# Designing a minibinder for a response regulator receiver protein

The target is a response regulator receiver protein from Candidatus Nitrosotenuis uzonensis, or possibly one domain of it.

Target sequence: MNEQITAIIVDDEKDITDVFAEYLKIIDVDVLGIGHNGKDAVDLYKRHRPDIVFLDLMMPEYDGLYALENIRADSPSAIVIIITAYMHTANANRLFSLHPTKVISKPWDLNQIYDVVEQFRPDKAEKMQQTK

Starting binder sequence: SSYKELIKALFLGIFRYVLINGFPAGKISQDEVNEIFNKYVELIESGKTDPYEGGKEFVDFILNNIDVDEEIAEELRKRLEEIKKAEEEMKAEQ

Folding the sequences together gives this model.
Amino acid sequence: MNEQITAIIVDDEKDITDVFAEYLKIIDVDVLGIGHNGKDAVDLYKRHRPDIVFLDLMMPEYDGLYALENIRADSPSAIVIIITAYMHTANANRLFSLHPTKVISKPWDLNQIYDVVEQFRPDKAEKMQQTK
Amino acid sequence: SSYKELIKALFLGIFRYVLINGFPAGKISQDEVNEIFNKYVELIESGKTDPYEGGKEFVDFILNNIDVDEEIAEELRKRLEEIKKAEEEMKAEQ
């Protein structure tokens, strides 16, 4: 059995996070949690240590920049994928200074999501075959 | 509201059923999954408030644009009829 990749999803559009989670499950991703603001993202990350964080940028109160900054402070190598409609804001310089792993624009393109998941799946890292 | 939650549950149920029965079996492609996903998003964002009308639009989209087999198509029609009946019963109670 291949080792299942783990993820959390954070986006304030609750109805959309539910369908995104169903898609991820079908492509063999273990969705460990769903959050709806940047504080949820940090809490879920610290609790679950997922392989991938899917994170929207524009959320009320605690936004995606808040989440990315705090996750990077905790885990500099975290895999954080930004999925957002809002790429051309005054925030662009701060976003890229925080080194997101990848930024994907809405409208949703599940082919890009699939490619990201497969890029970071543990069996591609081949560490599973090392001599222990 | 309860109608908004019913519509979400219906759309999610339709999405899950089609994907589970179509995608692993190779009956629908990843591009078709993407089309269904984006139709779901469009419908949720549109603010549909009538479960039957929203469900009908989603099912019609799938049946007209995605080549699903007859087993899947019949199940979608069945779910749509169940929504219609449940909605009529709720309105009769008021």
């Amino acid at each position: 059995m291949n080792e299942q990749i783990t993820a959390i999803i954070v986006d304030d559009e609750k109805d959309i996070t539910d369908v995104f989670a169903e898609y991820l499950k079908i492509i063999d991703v273990d969705v460990l949690g769903i959050g709806h603001n940047g504080k949820d993202a940090v809490d879920l990350y610290k609790r679950h240590r997922p392989d991938i964080v899917f994170l929207d940028l524009m959320m009320p109160e605690y936004d995606g920049l808040y989440a990315l900054e705090n996750i990077r402070a905790d885990s500099p190598s975290a895999i954080v994928i930004i999925i957002t409609a809002y790429m051309h804001t005054a925030n662009a310089n701060r976003l890229f200074s925080l080194h997101p792993t990848k930024v994907i624009s809405k409208p949703w393109d599940l082919n890009q999501i699939y490619d990201v998941v497969e890029q970071f799946r543990p069996d591609k890292a081949e560490k599973m075959q090392q001599t222990k | 509201s309860s109608y908004k939650e019913l519509i979400k549950a219906l759309f999610l149920g339709i999405f899950r059923y089609v994907l589970i029965n179509g995608f692993p079996a190779g009956k629908i492609s990843q591009d078709e999954v993407n089309e269904i996903f984006n139709k779901y998003v469009e419908l949720i964002e549109s603010g549909k408030t009538d479960p039957y009308e929203g469900g009908k639009e989603f099912v019609d989209f799938i049946l007209n644009n995605i080549d699903v087999d007859e087993e899947i198509a019949e199940e979608l029609r069945k779910r749509l009829e169940e929504i219609k009946k449940a909605e009529e019963e709720m309105k009769a109670e008021q």

Every structure and binding outcome here is computed, not measured.

## Helix 2 and the target's acidic residues

Step 1 makes Lys4Arg and Asn34Tyr in the starting binder, the first parent. Binder Lys4 grazes target Asp15, while Asn34 rests against target Asp109 and Leu110 and hydrogen-bonds to the latter's backbone. What happens to binding?

Predicted binding is greatly reduced, with no reliable pose, so the parent stays. Tyrosine may be too bulky to replace an amide so near the target backbone.

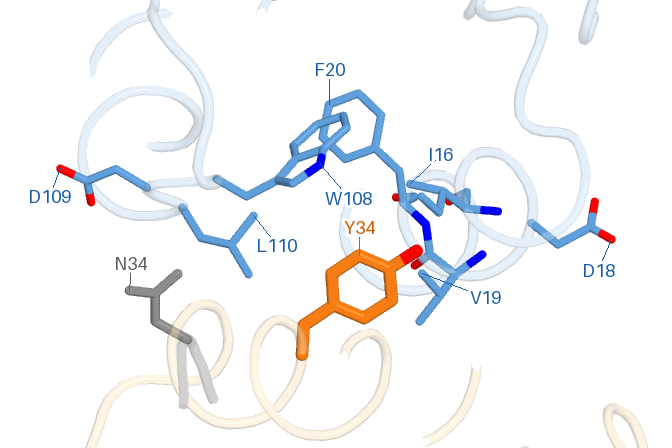
Asn34Tyr overlaid on the parent's pose, with the old side chain gray, the new one orange and target residues, including Asp109 and Leu110, blue. These views use one predicted model apiece and draw its polar contacts as dashes; only those that persist from model to model count as bonds in the text.

Step 2 combines Asn34Tyr with Arg16Lys, Asp31His and Val33Trp. Binder Arg16 forms a salt bridge with target Glu22, Asp31 hydrogen-bonds to target Asn111, and Val33 touches target Tyr23. Is stronger binding predicted?

No, it appears far weaker, and the binder cannot be placed confidently. Neighbouring large rings may crowd helix 2.

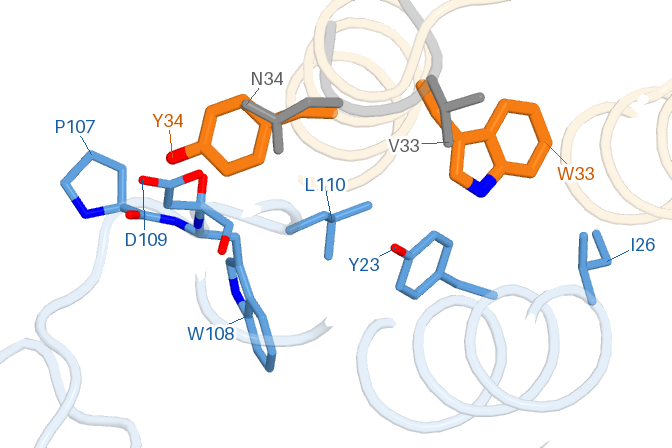
Asn34Tyr and Val33Trp overlaid on the parent's pose, near target Tyr23 and Leu110.

Step 3 tries Lys8Pro, Arg16Tyr, Asp31Leu and Asn34His. Binder Lys8 pairs with target Asp15 and Asp18; the others meet target Glu22, Asn111 and Leu110, respectively. Is it true that binding changes very little?

No; predicted binding deteriorates sharply, leaving no dependable pose. Proline probably strains helix 1, and both basic residues paired with target acids are gone.

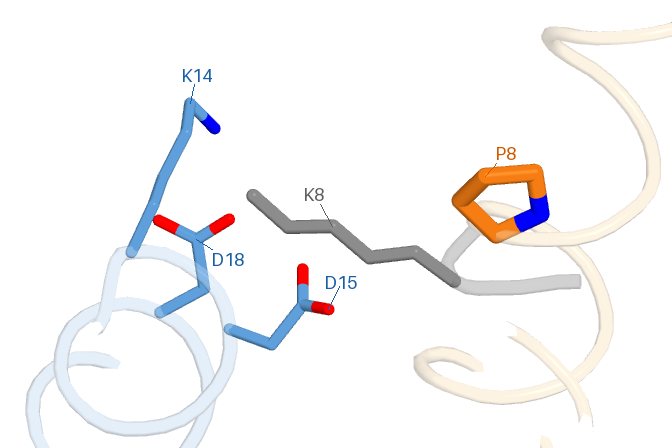
Lys8Pro near target Asp15 and Asp18.

Step 4 makes Asp31Asn and Glu45Arg. Binder Asp31 bonds to target Asn111, and Glu45 lies against target Ile16, close to target Glu13. Is the pair deleterious?

No, it is predicted to be advantageous, and this variant becomes the parent. Asn31 keeps the hydrogen bond, Arg45 forms a salt bridge with target Glu13, and binder Phe23 now meets target Ile27. Turning repulsion into attraction is a likely reason, though neither substitution is tested alone.

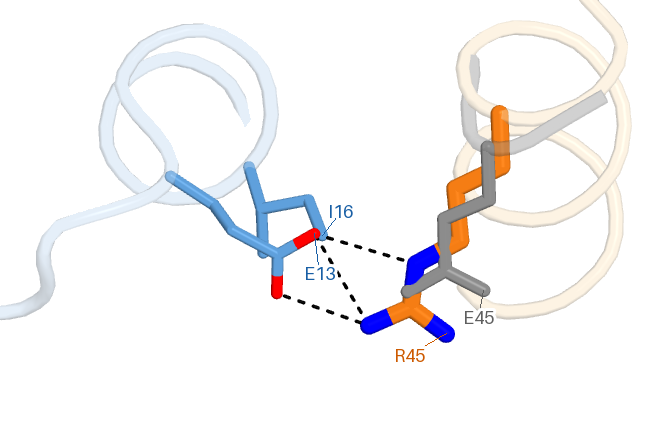
Glu45Arg near target Glu13 and Ile16.

## The hydrophobic centre

Step 5 tries Phe15Leu, Gln30Ile, Phe37Gln and Tyr40Phe. Binder Phe37 nestles among target Val19, Phe20, Trp108 and Leu110. Binder Phe15 and Tyr40 also touch target Val19, and Gln30 hydrogen-bonds to target Tyr23. Is association disrupted?

Yes, severely in the model, and the pose shifts. Leu15 and Ile30 meet target Leu110, and Phe40 reaches target Ile16. Gln37 bonds to the backbone of target Trp108 but loses the ring's other partners, suggesting that a polar amide covers this greasy patch poorly.

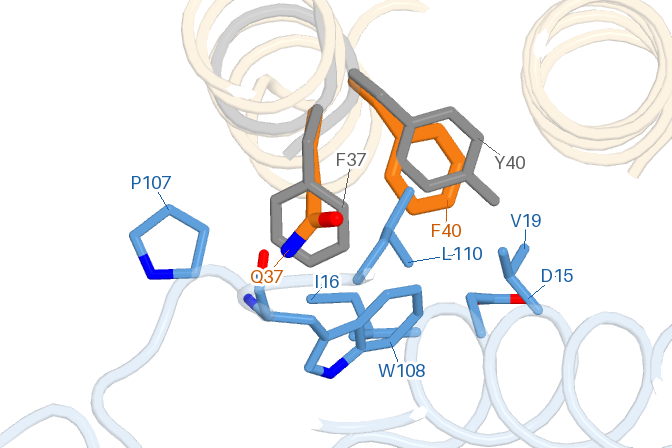
Phe37Gln and Tyr40Phe near target Val19 and Trp108, with the parent overlaid on the new pose.

Step 6 pairs Phe37Leu, in that same patch, with Asn38Ser. Binder Asn38 hydrogen-bonds to the backbone of target Trp108. Would this variant be a better or worse one to order than the parent?

Much worse; predicted binding drops and no convincing pose emerges. Leucine may underfill the patch, and serine may fall short of the backbone.

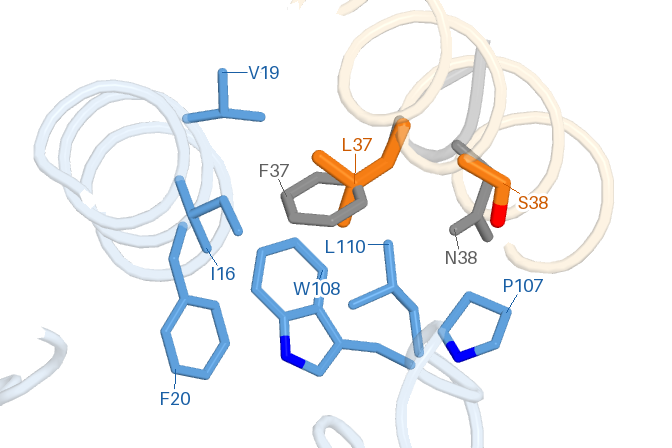
Phe37Leu and Asn38Ser near target Phe20 and Trp108.

Step 7 pairs Phe37Leu with Arg45Asp, replacing the partner of target Glu13. What is the consequence for binding?

Predicted binding is much reduced, with no trustworthy pose. Renewed charge repulsion plausibly compounds the loss of the ring.

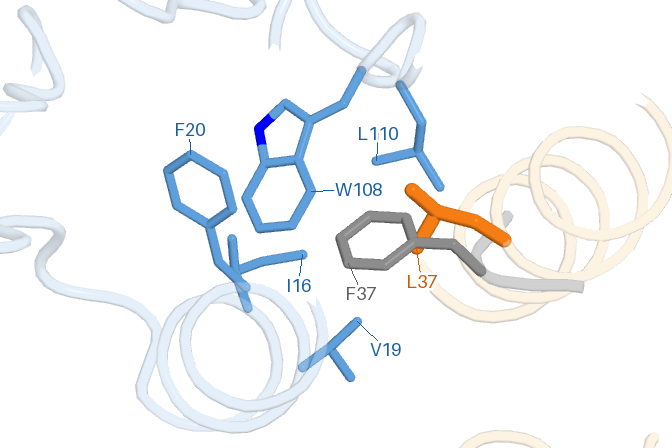
Phe37Leu near target Val19, Phe20 and Leu110.

## Helix 1 and the polar rim

Step 8 makes Phe11Leu, Ile20Lys, Asp69Pro and Ile83Val. Of these binder residues, only Ile20 has a steady contact, with target Ile26. Is this variant predicted to bind more strongly?

Yes, it appears to, and it becomes the parent. Lys20 only brushes target Ile26, the other three still make no steady contact, and binder Leu12 picks up target Glu22. These contacts do not explain the gain.

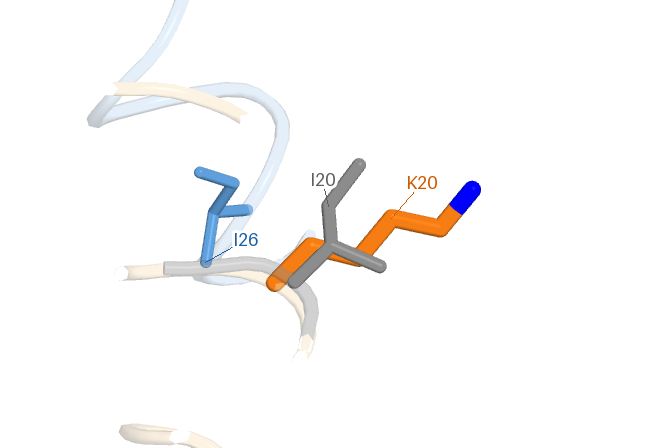
Ile20Lys near target Ile26.

Step 9 tries Lys8Glu, Phe23Tyr, Asn31Val and Asn34Gln. The old residues' partners include target Asp15, Ile27, Asn111 and Leu110, respectively. True or false: does binding change very little?

False; modelled binding deteriorates greatly. Glu8 sits near target Asp15 and probably repels it, Val31 loses contact, and Tyr23 only skims the target. Gln34 bonds to the target backbone at Trp108 and Leu110, but binder Asn38 loses its own bond.

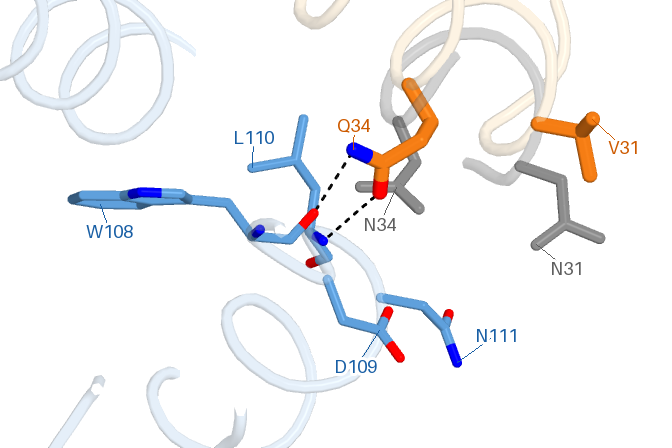
Asn34Gln and Asn31Val near target Trp108, Leu110 and Asn111.

Step 10 makes Ile7Leu and Phe23Tyr. Binder Ile7 has no steady target partner, and Phe23 touches target Ile27. Is this deleterious?

No, it is predicted to be about neutral, and the parent stays. Leu7 remains out of contact, while Tyr23 lies against target Ile26 and Ile27. Either ring seems acceptable, which points to the other substitutions as the trouble in step 9.

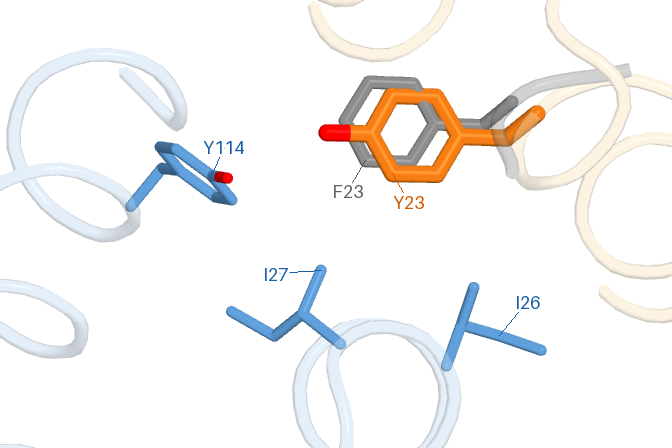
Phe23Tyr near target Ile26, Ile27 and Tyr114.

Step 11 tries Lys4Tyr, Lys8Met, Phe15Lys and Gln30Tyr. Binder Lys4 has no steady contact, Lys8 pairs with target aspartates, Phe15 covers target Val19, Glu22 and Tyr23, and Gln30 bonds to target Tyr23 and Leu110. Does this disrupt association?

Yes, the predicted disruption is severe, with no reliable pose. Removing salt bridges while putting a charge against nonpolar surface is probably costly.

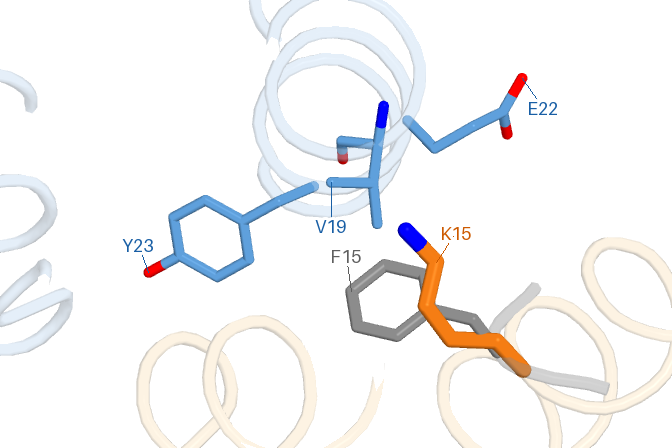
Phe15Lys overlaid on the parent's pose, near target Val19, Glu22 and Tyr23.

Step 12 makes Leu12Phe and Ile44Leu. Binder Leu12 touches target Asp18, Val19 and Glu22, and Ile44 touches target Asp15. Should someone ordering this variant expect better or worse binding?

Far worse, by prediction. Both new residues keep those partners, but binder Phe15 loses target Glu22 and Tyr23, and binder Phe37 loses target Phe20. The larger residue at 12 may prop the surfaces apart.

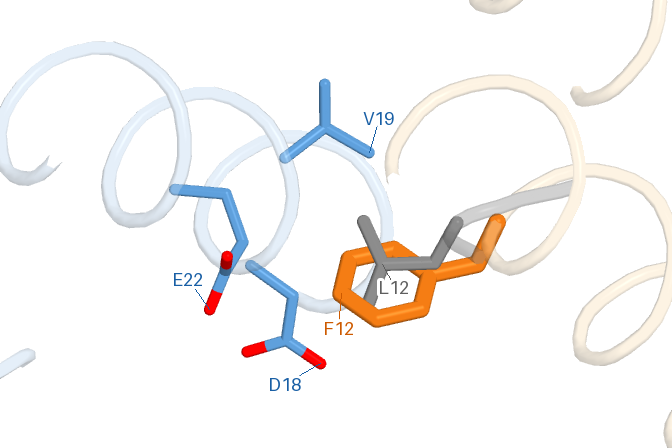
Leu12Phe near target Asp18, Val19 and Glu22.

Step 13 makes Arg16Met and Asn38Met, replacing the partners of target Glu22 and the target's Trp108 backbone. How does binding respond?

Computed binding is greatly reduced. Met16 touches target Glu22 without a salt bridge, and Met38 merely grazes target Pro107 and Trp108. Nonpolar contact apparently cannot make up for the lost polar bonds.

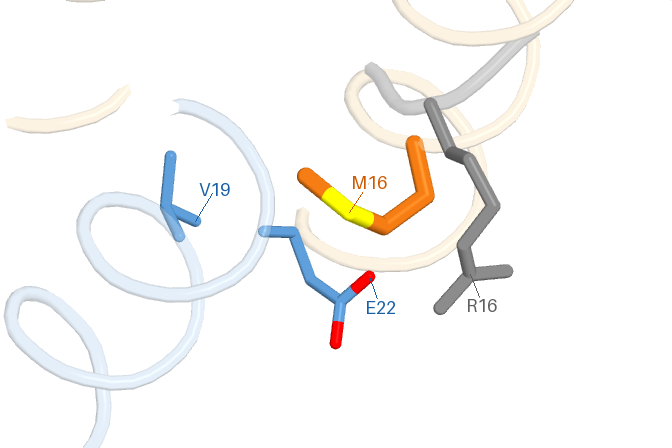
Arg16Met near target Val19 and Glu22.

## The face shared by helices 1 and 2

Step 14 tries Lys8Arg, Gln30Leu, Asn34Gln and Arg45Glu. Binder Lys8 and Arg45 pair with target acids, while Gln30 and Asn34 bond to the backbone of target Leu110. Is tighter binding predicted?

No, it appears much weaker, and the pose is uncertain. Leucine's side chain cannot hydrogen-bond, and Glu45 probably repels target Glu13 again.

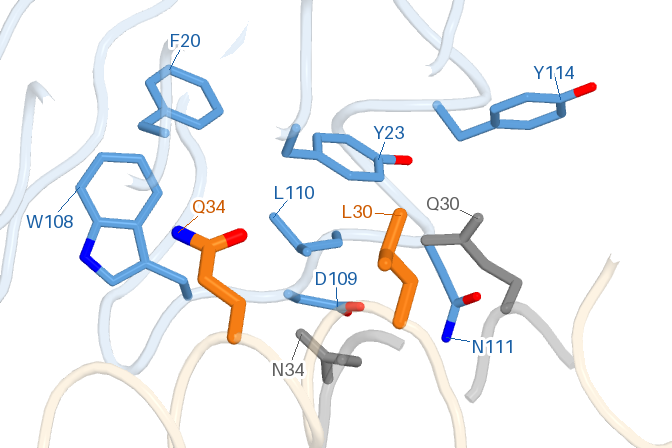
Gln30Leu and Asn34Gln overlaid on the parent's pose, near target Tyr23 and Leu110.

Step 15 makes Leu19Ile, Pro24Ala, Asn34Lys and Phe37Arg. Binder Leu19 contacts target Ile26, which the binder's loop residue Pro24 grazes; Asn34 and Phe37 both meet target Leu110. Is it true that binding hardly changes?

No; predicted binding deteriorates steeply, without a credible pose. Long, charged side chains probably suit the hydrophobic centre poorly.

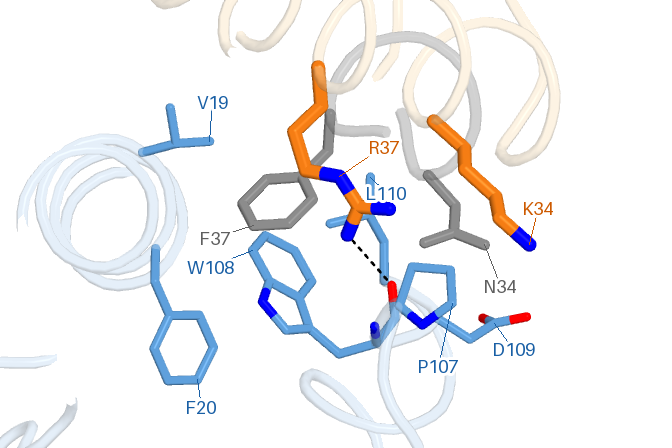
Phe37Arg and Asn34Lys near target Phe20, Trp108 and Leu110.

Step 16 tries Lys4Arg, Phe15Leu, Phe23Leu and Arg45Met. Binder Lys4 lacks a steady partner; the others touch target Tyr23, Ile27 and Glu13, respectively. Is the combination deleterious?

Yes, strongly so in the prediction. Leu15 keeps only target Val19, Leu23 moves to target Tyr23 and Ile26, and neither Arg4 nor Met45 holds a contact. Less aromatic coverage and the missing salt bridge may both matter.

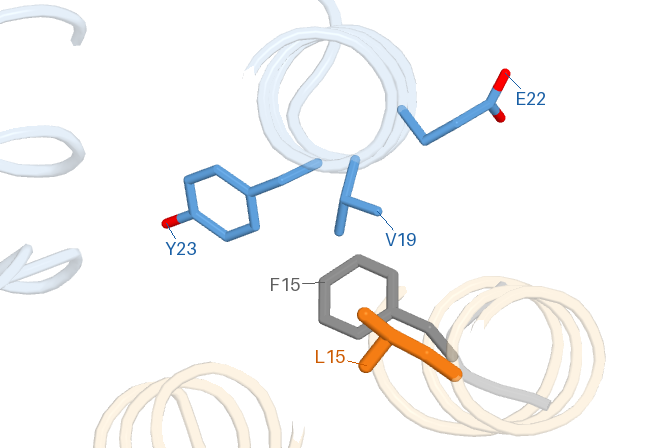
Phe15Leu near target Val19, Glu22 and Tyr23.

Step 17 makes Phe15Val, Lys20Ile, Asn31Val and Phe37Val. Both binder rings touch target Val19, Lys20 brushes target Ile26, and Asn31 bonds to target Asn111. Does association suffer?

Yes, modelled association is badly disrupted. Ile20 settles against target Ile26, but Val15 and Val31 make no steady contact, and Val37 misses target Phe20. Valine seems too short to replace the rings.

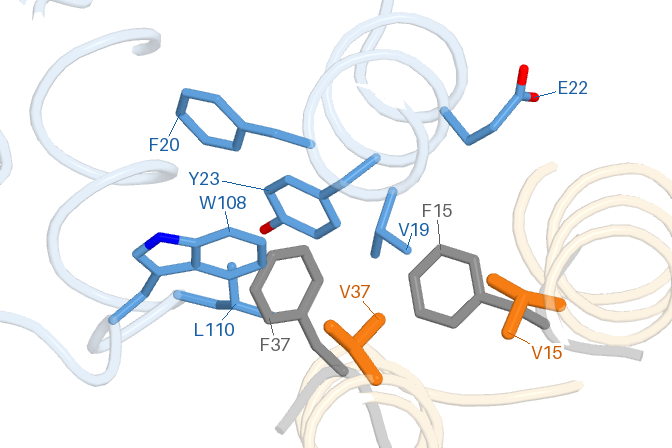
Phe37Val and Phe15Val near target Val19, Phe20 and Tyr23.

Step 18 pairs Lys8Ile with Phe15Val, replacing the partner of target Asp15 and Asp18 and a ring over target Val19. Is this a better or worse candidate to order than the parent?

Far worse; expected binding drops, and no firm pose is found. Helix 1 probably loses both charge pairing and nonpolar coverage.

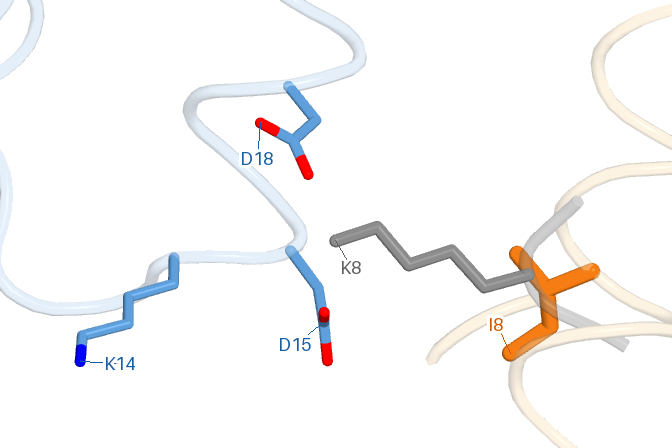
Lys8Ile overlaid on the parent's pose, near target Asp15 and Asp18.

Step 19 tries Leu19Ala, Gln30Trp, Phe37Tyr and Tyr40Lys. The old residues' partners include target Ile26, Tyr23, Phe20 and Val19, respectively. What becomes of binding?

Predicted binding is sharply reduced, with no dependable pose. Tryptophan may crowd the rim, while a new hydroxyl and charge may sit poorly against the hydrophobic centre.

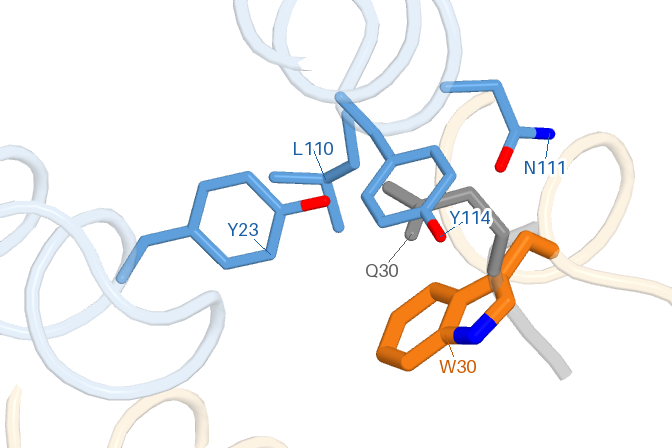
Gln30Trp near target Tyr23, Leu110 and Asn111.

## The whole interface

The best design comes from step 8 and carries Phe11Leu, Ile20Lys, Asp31Asn, Glu45Arg, Asp69Pro and Ile83Val. It is predicted to bind far better than the start, with a confidently modelled interface.

Its sequence: SSYKELIKALLLGIFRYVLKNGFPAGKISQNEVNEIFNKYVELIRSGKTDPYEGGKEFVDFILNNIDVPEEIAEELRKRLEEVKKAEEEMKAEQ

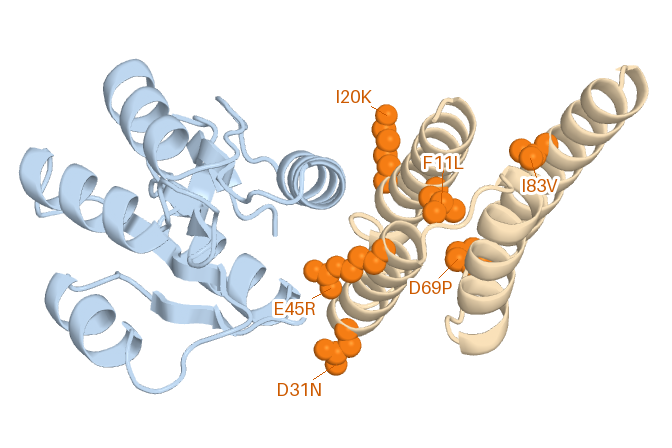
The final complex, with the target pale blue, the binder pale orange and side chains that differ from the start as orange spheres.

The predictions favor a hydrophobic centre, with binder Phe37 against target Val19, Phe20, Trp108 and Leu110, and binder Phe15 and Leu12 over target Val19. Around it they favor positive charges: binder Lys8 for target Asp15 and Asp18, Arg16 for target Glu22, and Arg45 for target Glu13. Amides at binder positions 30, 34 and 38 bond to the target backbone, Asn31 bonds to target Asn111, and position 23 accepts phenylalanine or tyrosine.

Because substitutions always come in groups, each preference is an inference. Taken together, the predictions argue against acids at binder positions 8 and 45, smaller or polar residues at 15 and 37, and bulky rings at 12, 30 and 34.